Researcher: Which surface of the target, a bacterial NYN domain-containing protein, does this minibinder cover?

Target sequence: MGKFVYVDNSNVWIEGKYYSAVKKGMVANIFDAHENKICDMPWGYDFGKLLNISCEGDENSLKRAVLYGSKPTDNDSLWNAARRFGFEVYHPERNVKNKEKRVDTGFDKEVLKDLYKSVIGHDDNIILVAGDADHVPVAEAIVEEGMKFTLVFWDNASETLKNMASKFISLNNYIAEITR

Starting binder: MTFREYRAARRALDAAVYSLAATAKLSDEEEDLVYDVMAEVMKELFEQFVRDNPGFDFDAYYARLR

Predicted structure:
Amino acid sequence: MGKFVYVDNSNVWIEGKYYSAVKKGMVANIFDAHENKICDMPWGYDFGKLLNISCEGDENSLKRAVLYGSKPTDNDSLWNAARRFGFEVYHPERNVKNKEKRVDTGFDKEVLKDLYKSVIGHDDNIILVAGDADHVPVAEAIVEEGMKFTLVFWDNASETLKNMASKFISLNNYIAEITR
Amino acid sequence: MTFREYRAARRALDAAVYSLAATAKLSDEEEDLVYDVMAEVMKELFEQFVRDNPGFDFDAYYARLR
């Protein structure tokens, strides 16, 4: 039985900045943090520690770790750090051919490829490190295949995703541990 | 769109992509495009369904599947 980890890095990284702001007392709660756009800009997580938490401490069963980054600019050192901890790093192409692509598909594409190409076995554990409701259609595909997934994210993850998952791991319980 | 229409569209999409992946010899680039398009279409269908049905209870639906 193996583990497949898929990280929506921009989603979990950016939300962590907001939760770090709350933890540091810069703002009273997560709702106020978002409403007032108060985040802890220097905050980031350690990729190795995030991976370990996502695997519930059992990285020996890890078969694949994927990290999807919405690369806005030159952040090669960040991607290289992720690769050093065992992540296959994917990000969108710089040259956007059309203006009609309204959604980011890179995270979902990687899950779907592994699911439909039978790379993920029925006994394997699918671990989605993501919280956006945009990923509900992919979660539907997993469940329709008769499989289950663990969701790893902050407490404000999509309630639909939380309810579809067989397990939810709150990163709020680990923010001090994973902070870089 | 209704929930029944949403599910029918998703089943049709998923089946077509699964069949294509099972039978066609695709280059890595072509395969990447197929799954990218699949992800885009499934998200667009979901967004439209949610806009049309802002109170839909997915938990009730998925509980019945299990």
């Amino acid at each position: 039985m193996g583990k497949f980890v898929y990280v929506d890095n921009s989603n979990v990284w950016i939300e962590g900045k907001y939760y770090s702001a709350v933890k540091k007392g810069m703002v009273a709660n997560i709702f106020d943090a978002h409403e007032n756009k108060i985040c802890d800009m220097p905050w980031g997580y350690d990729f190795g520690k995030l991976l370990n938490i996502s695997c519930e401490g059992d990285e020996n069963s890890l078969k694949r770790a994927v990290l999807y980054g919405s690369k806005p600019t030159d952040n090669d050192s960040l991607w290289n750090a992720a690769r050093r901890f065992g992540f296959e790093v994917y990000h969108p192409e710089r040259n956007v051919k059309n203006k009609e692509k309204r959604v980011d598909t890179g995270f979902d594409k990687e899950v779907l490829k592994d699911l439909y190409k039978s790379v993920i076995g029925h006994d394997d554990n699918i671990i989605l490190v993501a919280g956006d409701a945009d990923h509900v259609p992919v979660a539907e595909a997993i469940v329709e295949e008769g499989m289950k997934f663990t969701l790893v994210f902050w407490d404000n993850a999509s309630e639909t995703l939380k309810n579809m998952a067989s397990k939810f791991i709150s990163l709020n319980n680990y923010i001090a541990e994973i902070t870089r | 769109m209704t929930f029944r229409e949403y599910r029918a569209a998703r089943r049709a999409l998923d089946a077509a992509v699964y069949s294509l992946a099972a039978t066609a010899k695709l280059s890595d680039e072509e395969e990447d495009l197929v799954y990218d398009v699949m992800a885009e279409v499934m998200k667009e269908l979901f967004e439209q369904f949610v806009r049309d049905n802002p109170g839909f209870d997915f938990d009730a639906y998925y509980a019945r599947l299990r």

Modeller: Mostly helices, where Leu112, Tyr116, Val136 and Pro137 lie among lysines and acidic residues, plus a loop carrying Val103 and Thr105. Residues numbered above 100 here are the target's, and the rest belong to the three-helix binder. Every structure and outcome is computed, not observed. Each mutant is compared with the best design so far, the reference.

Researcher: Take leucine in place of Ala21, tyrosine in place of Phe46 and alanine in place of Asp59. The originals respectively graze Lys117, rest on Val136 and Pro137, and hydrogen-bond to Asn163. Is this mutant a stronger binder?

Modeller: Yes, it is predicted to be stronger and becomes the reference. Tyr46 keeps both partners, and Leu21 makes no lasting contact. Ala59 meets Glu159 and hydrogen-bonds through its backbone to Thr160 and Asn163. Shedding a negative charge near Glu159 may help.

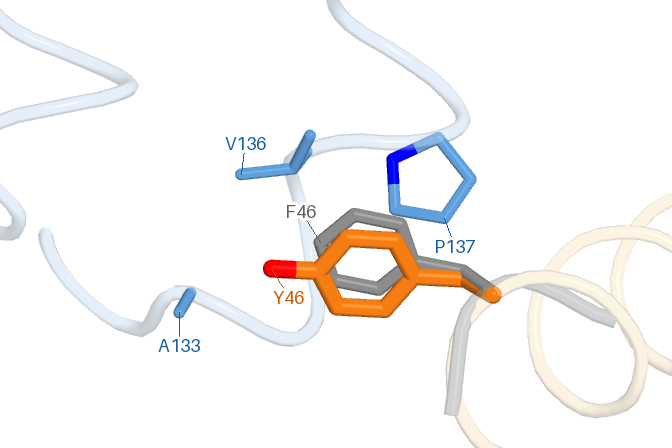
Tyrosine in place of Phe46 beside Ala133, Val136 and Pro137, with the old side chain gray, the new orange and target residues blue. These views use one predicted model apiece and draw its polar contacts as dashes; the description keeps to bonds found in a majority of the models.

Researcher: Glu31 pairs with Lys117, Met42 lies on Leu112 and Pro137, and Ala63 touches Asn163. Would tyrosine, phenylalanine and leucine, in that order, compromise the hold?

Modeller: Yes, the predicted hold is far weaker, so the reference stays. No reliable bound arrangement emerges, leaving no new contacts to interpret. Three enlarged side chains might crowd the interface.

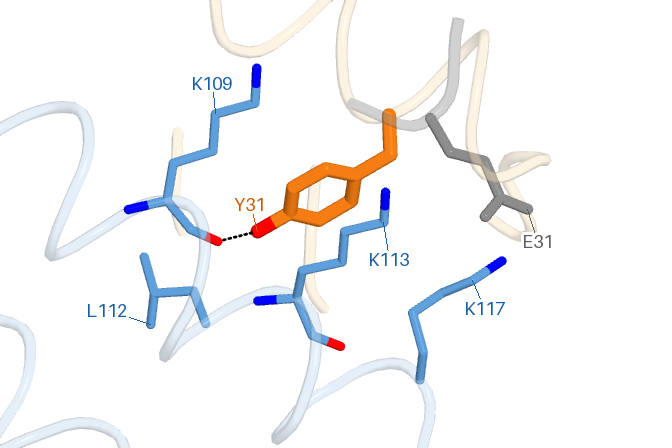
Tyrosine in place of Glu31, with Lys109, Leu112, Lys113 and Lys117.

Researcher: How does asparagine in place of Glu31, with glutamine in place of Lys43, alter the interaction? The originals form salt bridges with Lys117 and Asp108, respectively.

Modeller: The modelled interaction is about the same, and neither mutation is kept. Asn31 only brushes Lys117, while Gln43 lies against Val103 and Thr105. Both bridges seem dispensable, though a new one between Asp36 and Lys109 may compensate.

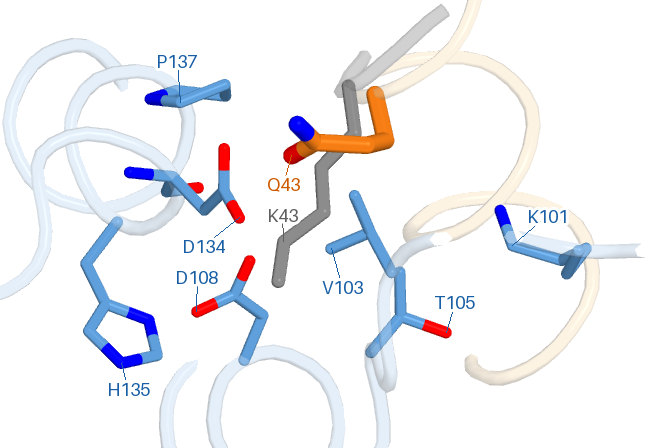
Glutamine in place of Lys43 near Val103, Thr105, Asp108 and Asp134.

Researcher: On helix 2, Tyr35 contacts Leu112, Lys113, Tyr116 and Lys117, and Met42 contacts Leu112 and Pro137. Does phenylalanine at 35 with leucine at 42 improve recognition?

Modeller: Yes, predicted recognition improves, making this the reference. Phe35 retains all four partners, and Leu42 touches only Leu112. A ring without a hydroxyl may better suit this patch, where even the lysines offer hydrocarbon stems, but either mutation could be responsible.

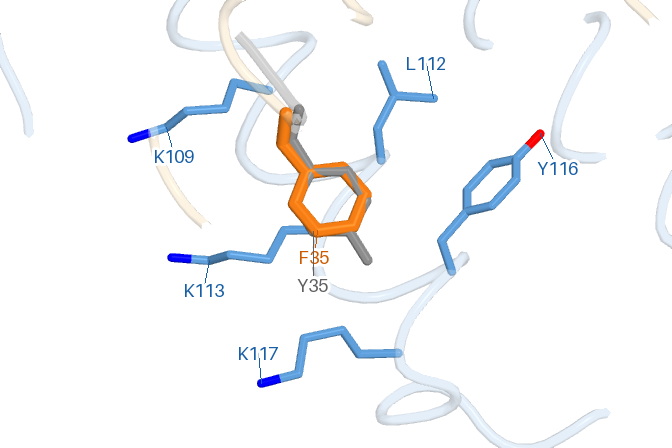
Phenylalanine in place of Tyr35 among Leu112, Lys113, Tyr116 and Lys117.

Researcher: Ala39 touches Thr105. Tyr62, on helix 3, hydrogen-bonds to Glu140 and Glu144 and covers Val143 and Met164. Is glutamine at 39 with histidine at 62 expected to increase affinity?

Modeller: No, a decrease is expected, and both are dropped. Gln39 meets Lys109 instead, and His62 keeps its neighbours but loses the bond to Glu144. The shorter ring may lack reach, or glutamine may be too bulky.

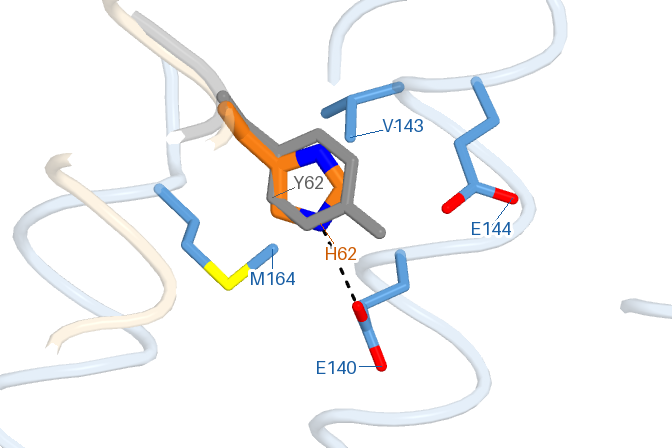
Histidine in place of Tyr62 beside Glu140, Val143, Glu144 and Met164.

Researcher: Now tyrosine in place of Phe35, on the Leu112 patch, and histidine in place of Phe58, which rests on Val136, Glu140 and Thr160. Is that a stronger binder?

Modeller: No, it is predicted to be weaker, so the reference stands. Tyr35 has the same partners, while His58 hydrogen-bonds to Glu140 but leaves Val136. Both mutations add polarity where nonpolar packing may be preferable.

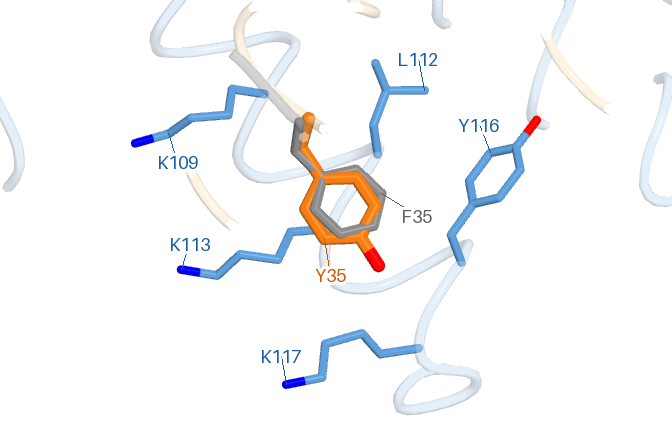
Tyrosine in place of Phe35 among Leu112, Lys113, Tyr116 and Lys117.

Researcher: Consider arginine in place of Asp32, glutamate in place of Phe35 and phenylalanine in place of Met38. Asp32 pairs with Lys109 and Lys113, and the others both cover Leu112 and Tyr116. Would the hold suffer?

Modeller: Yes, severely in the prediction, and none is kept. Phe38 retains its partners, but Glu35 leaves Leu112 and Tyr116, and Arg32 merely grazes Lys109. Uncovering the nonpolar patch and putting a positive charge near lysines are both plausible costs.

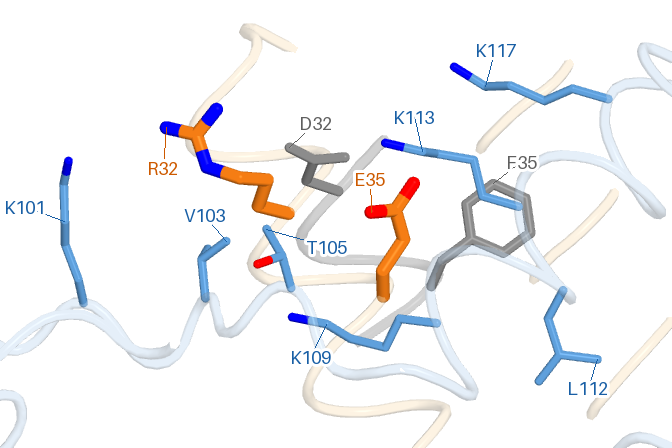
Glutamate in place of Phe35 and arginine in place of Asp32, near Lys109, Leu112, Lys113 and Lys117.

Researcher: Tyr6 hydrogen-bonds to Glu140, Glu47 sits near the like-charged Asp134, and Phe58 lies on Val136, Glu140 and Thr160. What do arginine, proline and methionine, respectively, do to the interaction?

Modeller: They diminish it in the model and are discarded. Arg6 pairs with Glu140, Pro47 has no stable contact, and Met58 trades Thr160 for Met164. Proline lacks a backbone hydrogen-bond donor and may distort helix 2, where Leu42 loses Leu112.

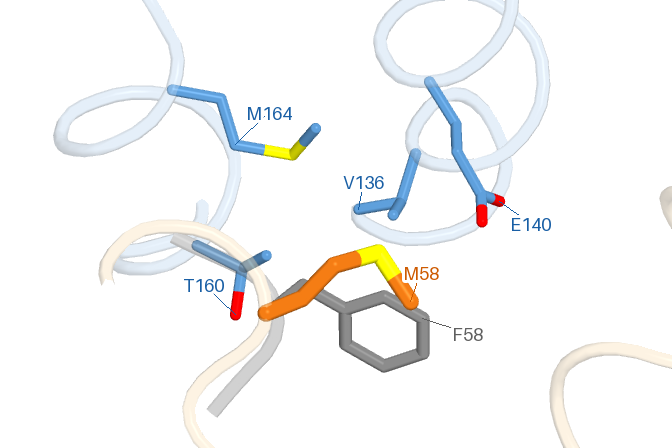
Methionine in place of Phe58 near Val136, Glu140, Thr160 and Met164.

Researcher: Tyr18 touches Tyr116 and hydrogen-bonds to Glu145, Leu42 touches Leu112, and Tyr46 covers Val136 and Pro137. Does glutamine at 18, with phenylalanine at both 42 and 46, improve recognition?

Modeller: No, predicted recognition is essentially unaffected, and the reference remains. All three keep their packing, though Gln18 loses Glu145. The hydroxyl at 46 looks optional, and phenylalanine at 42 can apparently fit, so it alone may not explain the earlier large loss.

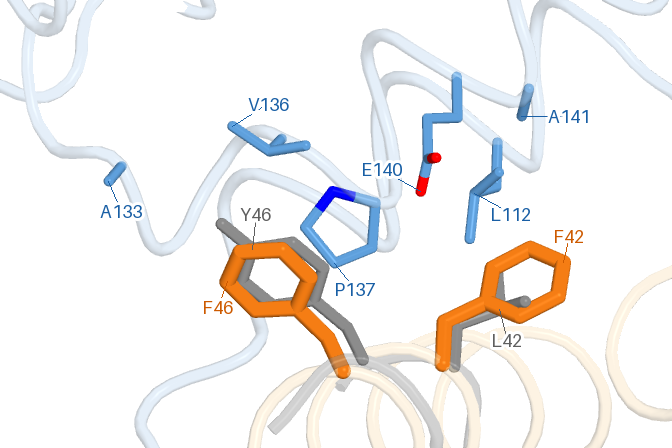
Phenylalanine in place of both Tyr46 and Leu42, with Leu112, Val136 and Pro137.

Researcher: Next are histidine in place of Arg10, tryptophan in place of Tyr46 and methionine in place of Arg66. Arg10 pairs with Glu140 and Glu144, Tyr46 covers Val136 and Pro137, and Arg66 has no regular partner. Should affinity rise?

Modeller: No, a large decrease is expected, and all are dropped. His10 hydrogen-bonds to Glu140 without either salt bridge, Trp46 keeps its partners, and Met66 reaches Val143 and Met164. Phe58 loses Val136 and Glu140, perhaps displaced by the larger tryptophan.

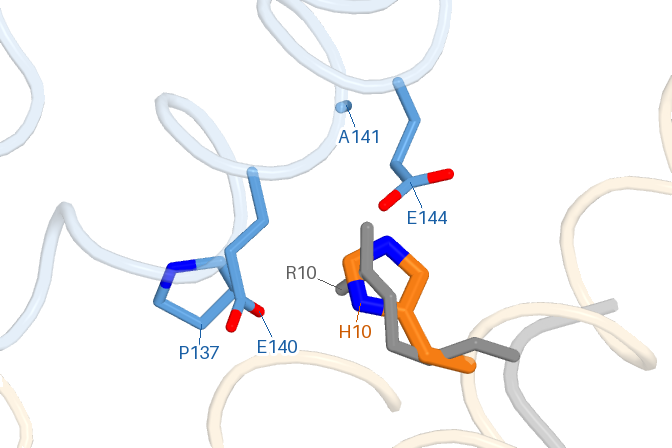
Histidine in place of Arg10 beside Pro137, Glu140, Ala141 and Glu144.

Researcher: Tyr18 contacts Tyr116 and Glu145, Asp36 pairs with Lys101, and Lys43 touches Val103 and pairs with Asp134. Do arginine, serine and leucine, in that order, make a stronger binder?

Modeller: Yes, stronger by prediction, and this becomes the reference. Arg18 stays on Tyr116 and forms a salt bridge with Glu145. Leu43 nestles against Val103, Thr105 and Asp134, while Ser36 hardly touches anything. The new charge pair and nonpolar contact with the loop may outweigh the two lost bridges.

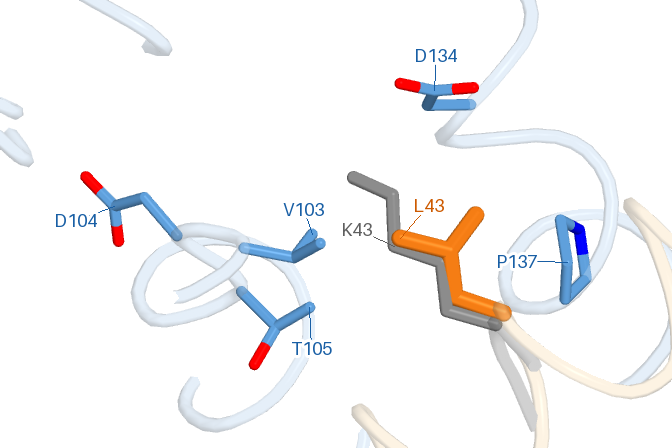
Leucine in place of Lys43 against Val103, Thr105 and Asp134.

Researcher: Arg18 pairs with Glu145, Glu31 pairs with Lys117, and Ala39 sits against Thr105, Asp108 and Lys109. Would tyrosine at 18 and 31, with valine at 39, loosen the hold?

Modeller: Yes, the model suggests so, and the reference stays. Both tyrosines touch those partners without salt bridges. Val39 reaches Leu112 as Leu42 loses it, so crowding may add to the cost of the missing charges.

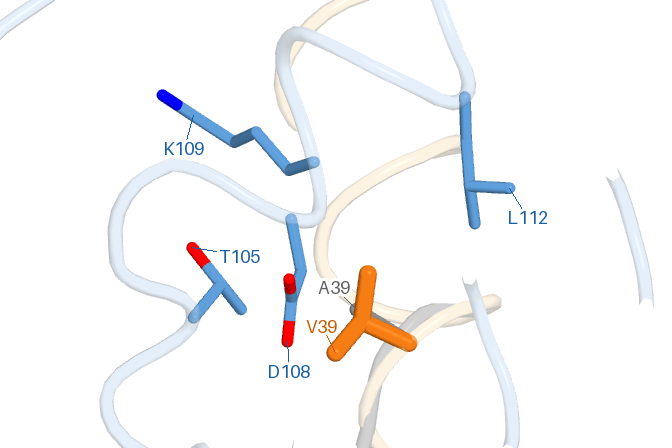
Valine in place of Ala39 among Thr105, Asp108, Lys109 and Leu112.

Researcher: How about glutamate in place of Val50, isoleucine in place of Phe58 and lysine in place of Tyr61? Only Phe58 has steady partners: Val136, Glu140 and Thr160.

Modeller: The predicted interaction is much the same, and nothing is carried forward. Glu50 and Lys61 stay clear of the target, and Ile58 only skims those three residues. Close packing at 58 seems optional.

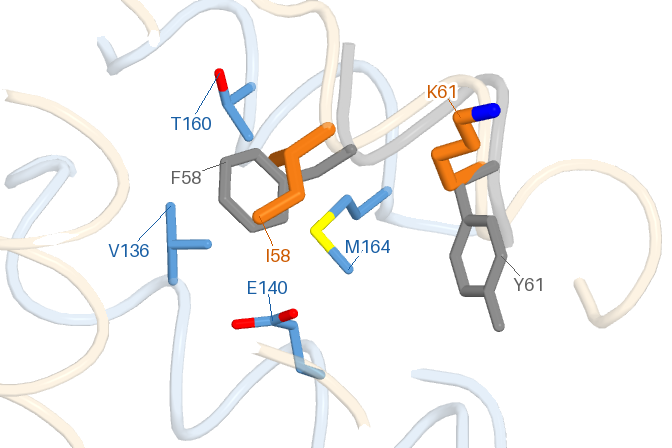
Isoleucine in place of Phe58 and lysine in place of Tyr61, with Val136, Glu140, Thr160 and Met164.

Researcher: Asp14 hydrogen-bonds to Tyr116 and sits near Glu145, while Leu20 makes no lasting contact. Does alanine at 14 with isoleucine at 20 improve recognition?

Modeller: No, computed recognition stays about level, and so the reference remains. Ala14 still touches Tyr116, and Ile20 stays out of contact. Relief of repulsion from Glu145 may offset the lost hydrogen bond.

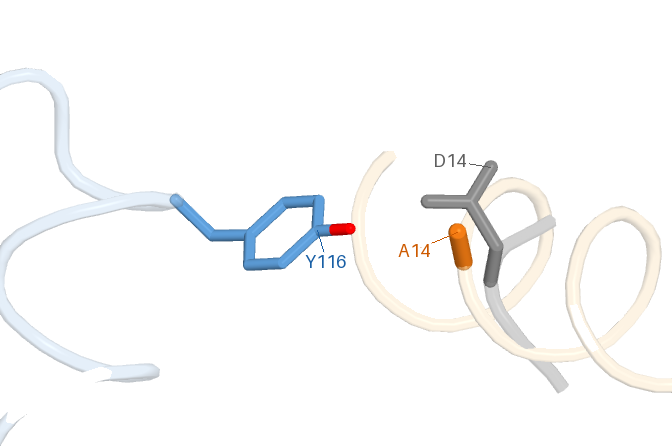
Alanine in place of Asp14 beside Tyr116.

Researcher: Arg10 pairs with Glu140 and Glu144, while Tyr46 and Phe58 both touch Val136. Are serine, phenylalanine and isoleucine, respectively, expected to raise affinity?

Modeller: No real change is expected, and none is kept. Ser10 loses contact, Phe46 covers Val136 and Pro137, and Ile58 touches only Thr160. Arg7 and Arg11 take over the salt bridges, which may explain why Arg10 is replaceable here.

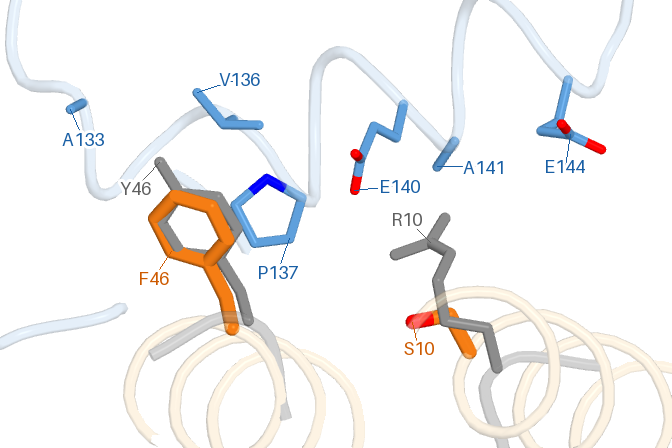
Phenylalanine in place of Tyr46 and serine in place of Arg10, near Val136, Pro137, Glu140 and Glu144.

Researcher: Asp32 pairs with Lys109 and Lys113, Tyr46 covers Val136 and Pro137, and Ala59 touches Asn163 and Met164. Do glutamate, alanine and asparagine, in that order, give a stronger binder?

Modeller: No, a weaker one is predicted, and the reference stands. Glu32 keeps both bridges and Asn59 hydrogen-bonds to Thr160 and Asn163, but Ala46 leaves Val136 and scarcely reaches Pro137. The missing ring is the likeliest cost.

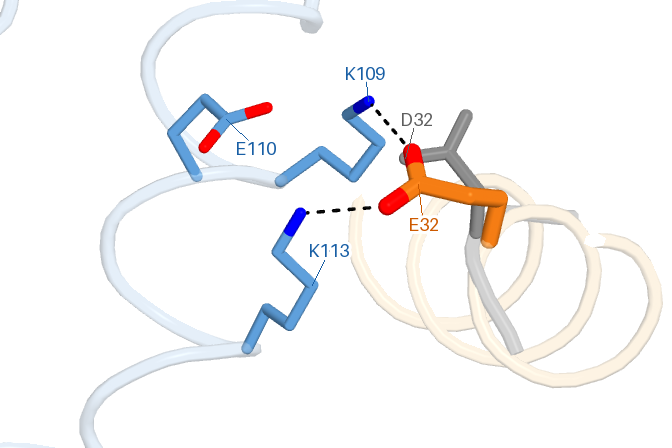
Glutamate in place of Asp32 near Lys109, Glu110 and Lys113.

Researcher: Which design is best overall?

Modeller: The current reference, with Arg18, Leu21, Phe35, Ser36, Leu42, Leu43, Tyr46 and Ala59. It is predicted to bind far better than the start, with a confidently modelled interface.

Final binder: MTFREYRAARRALDAAVRSLLATAKLSDEEEDLVFSVMAEVLLELYEQFVRDNPGFDFAAYYARLR

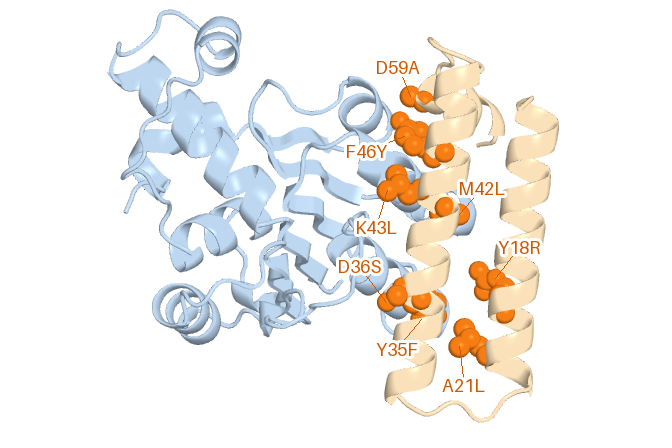
The final complex, target pale blue and binder pale orange, with side chains that differ from the start as orange spheres.

Researcher: What does this target want from a binder?

Modeller: The mutations came in groups, so individual preferences are inferences. The predictions favor nonpolar cover for Leu112 and Tyr116, from Phe35, Met38 and Leu42, and leucine at 43 against the Val103 loop. Val136 and Pro137 suit tyrosine or phenylalanine at 46, while Tyr62 spans Glu140, Glu144 and Met164. Around these, they favor an acid at 32 facing the lysines, helix 1 arginines facing Glu140, Glu144 and Glu145, and alanine at 39 and 59.

Choices to avoid, all from mutants predicted to be weaker, include polar groups at 35, arginine at 32, tyrosine at 31, larger residues at 39, tryptophan or alanine at 46, and proline within helix 2.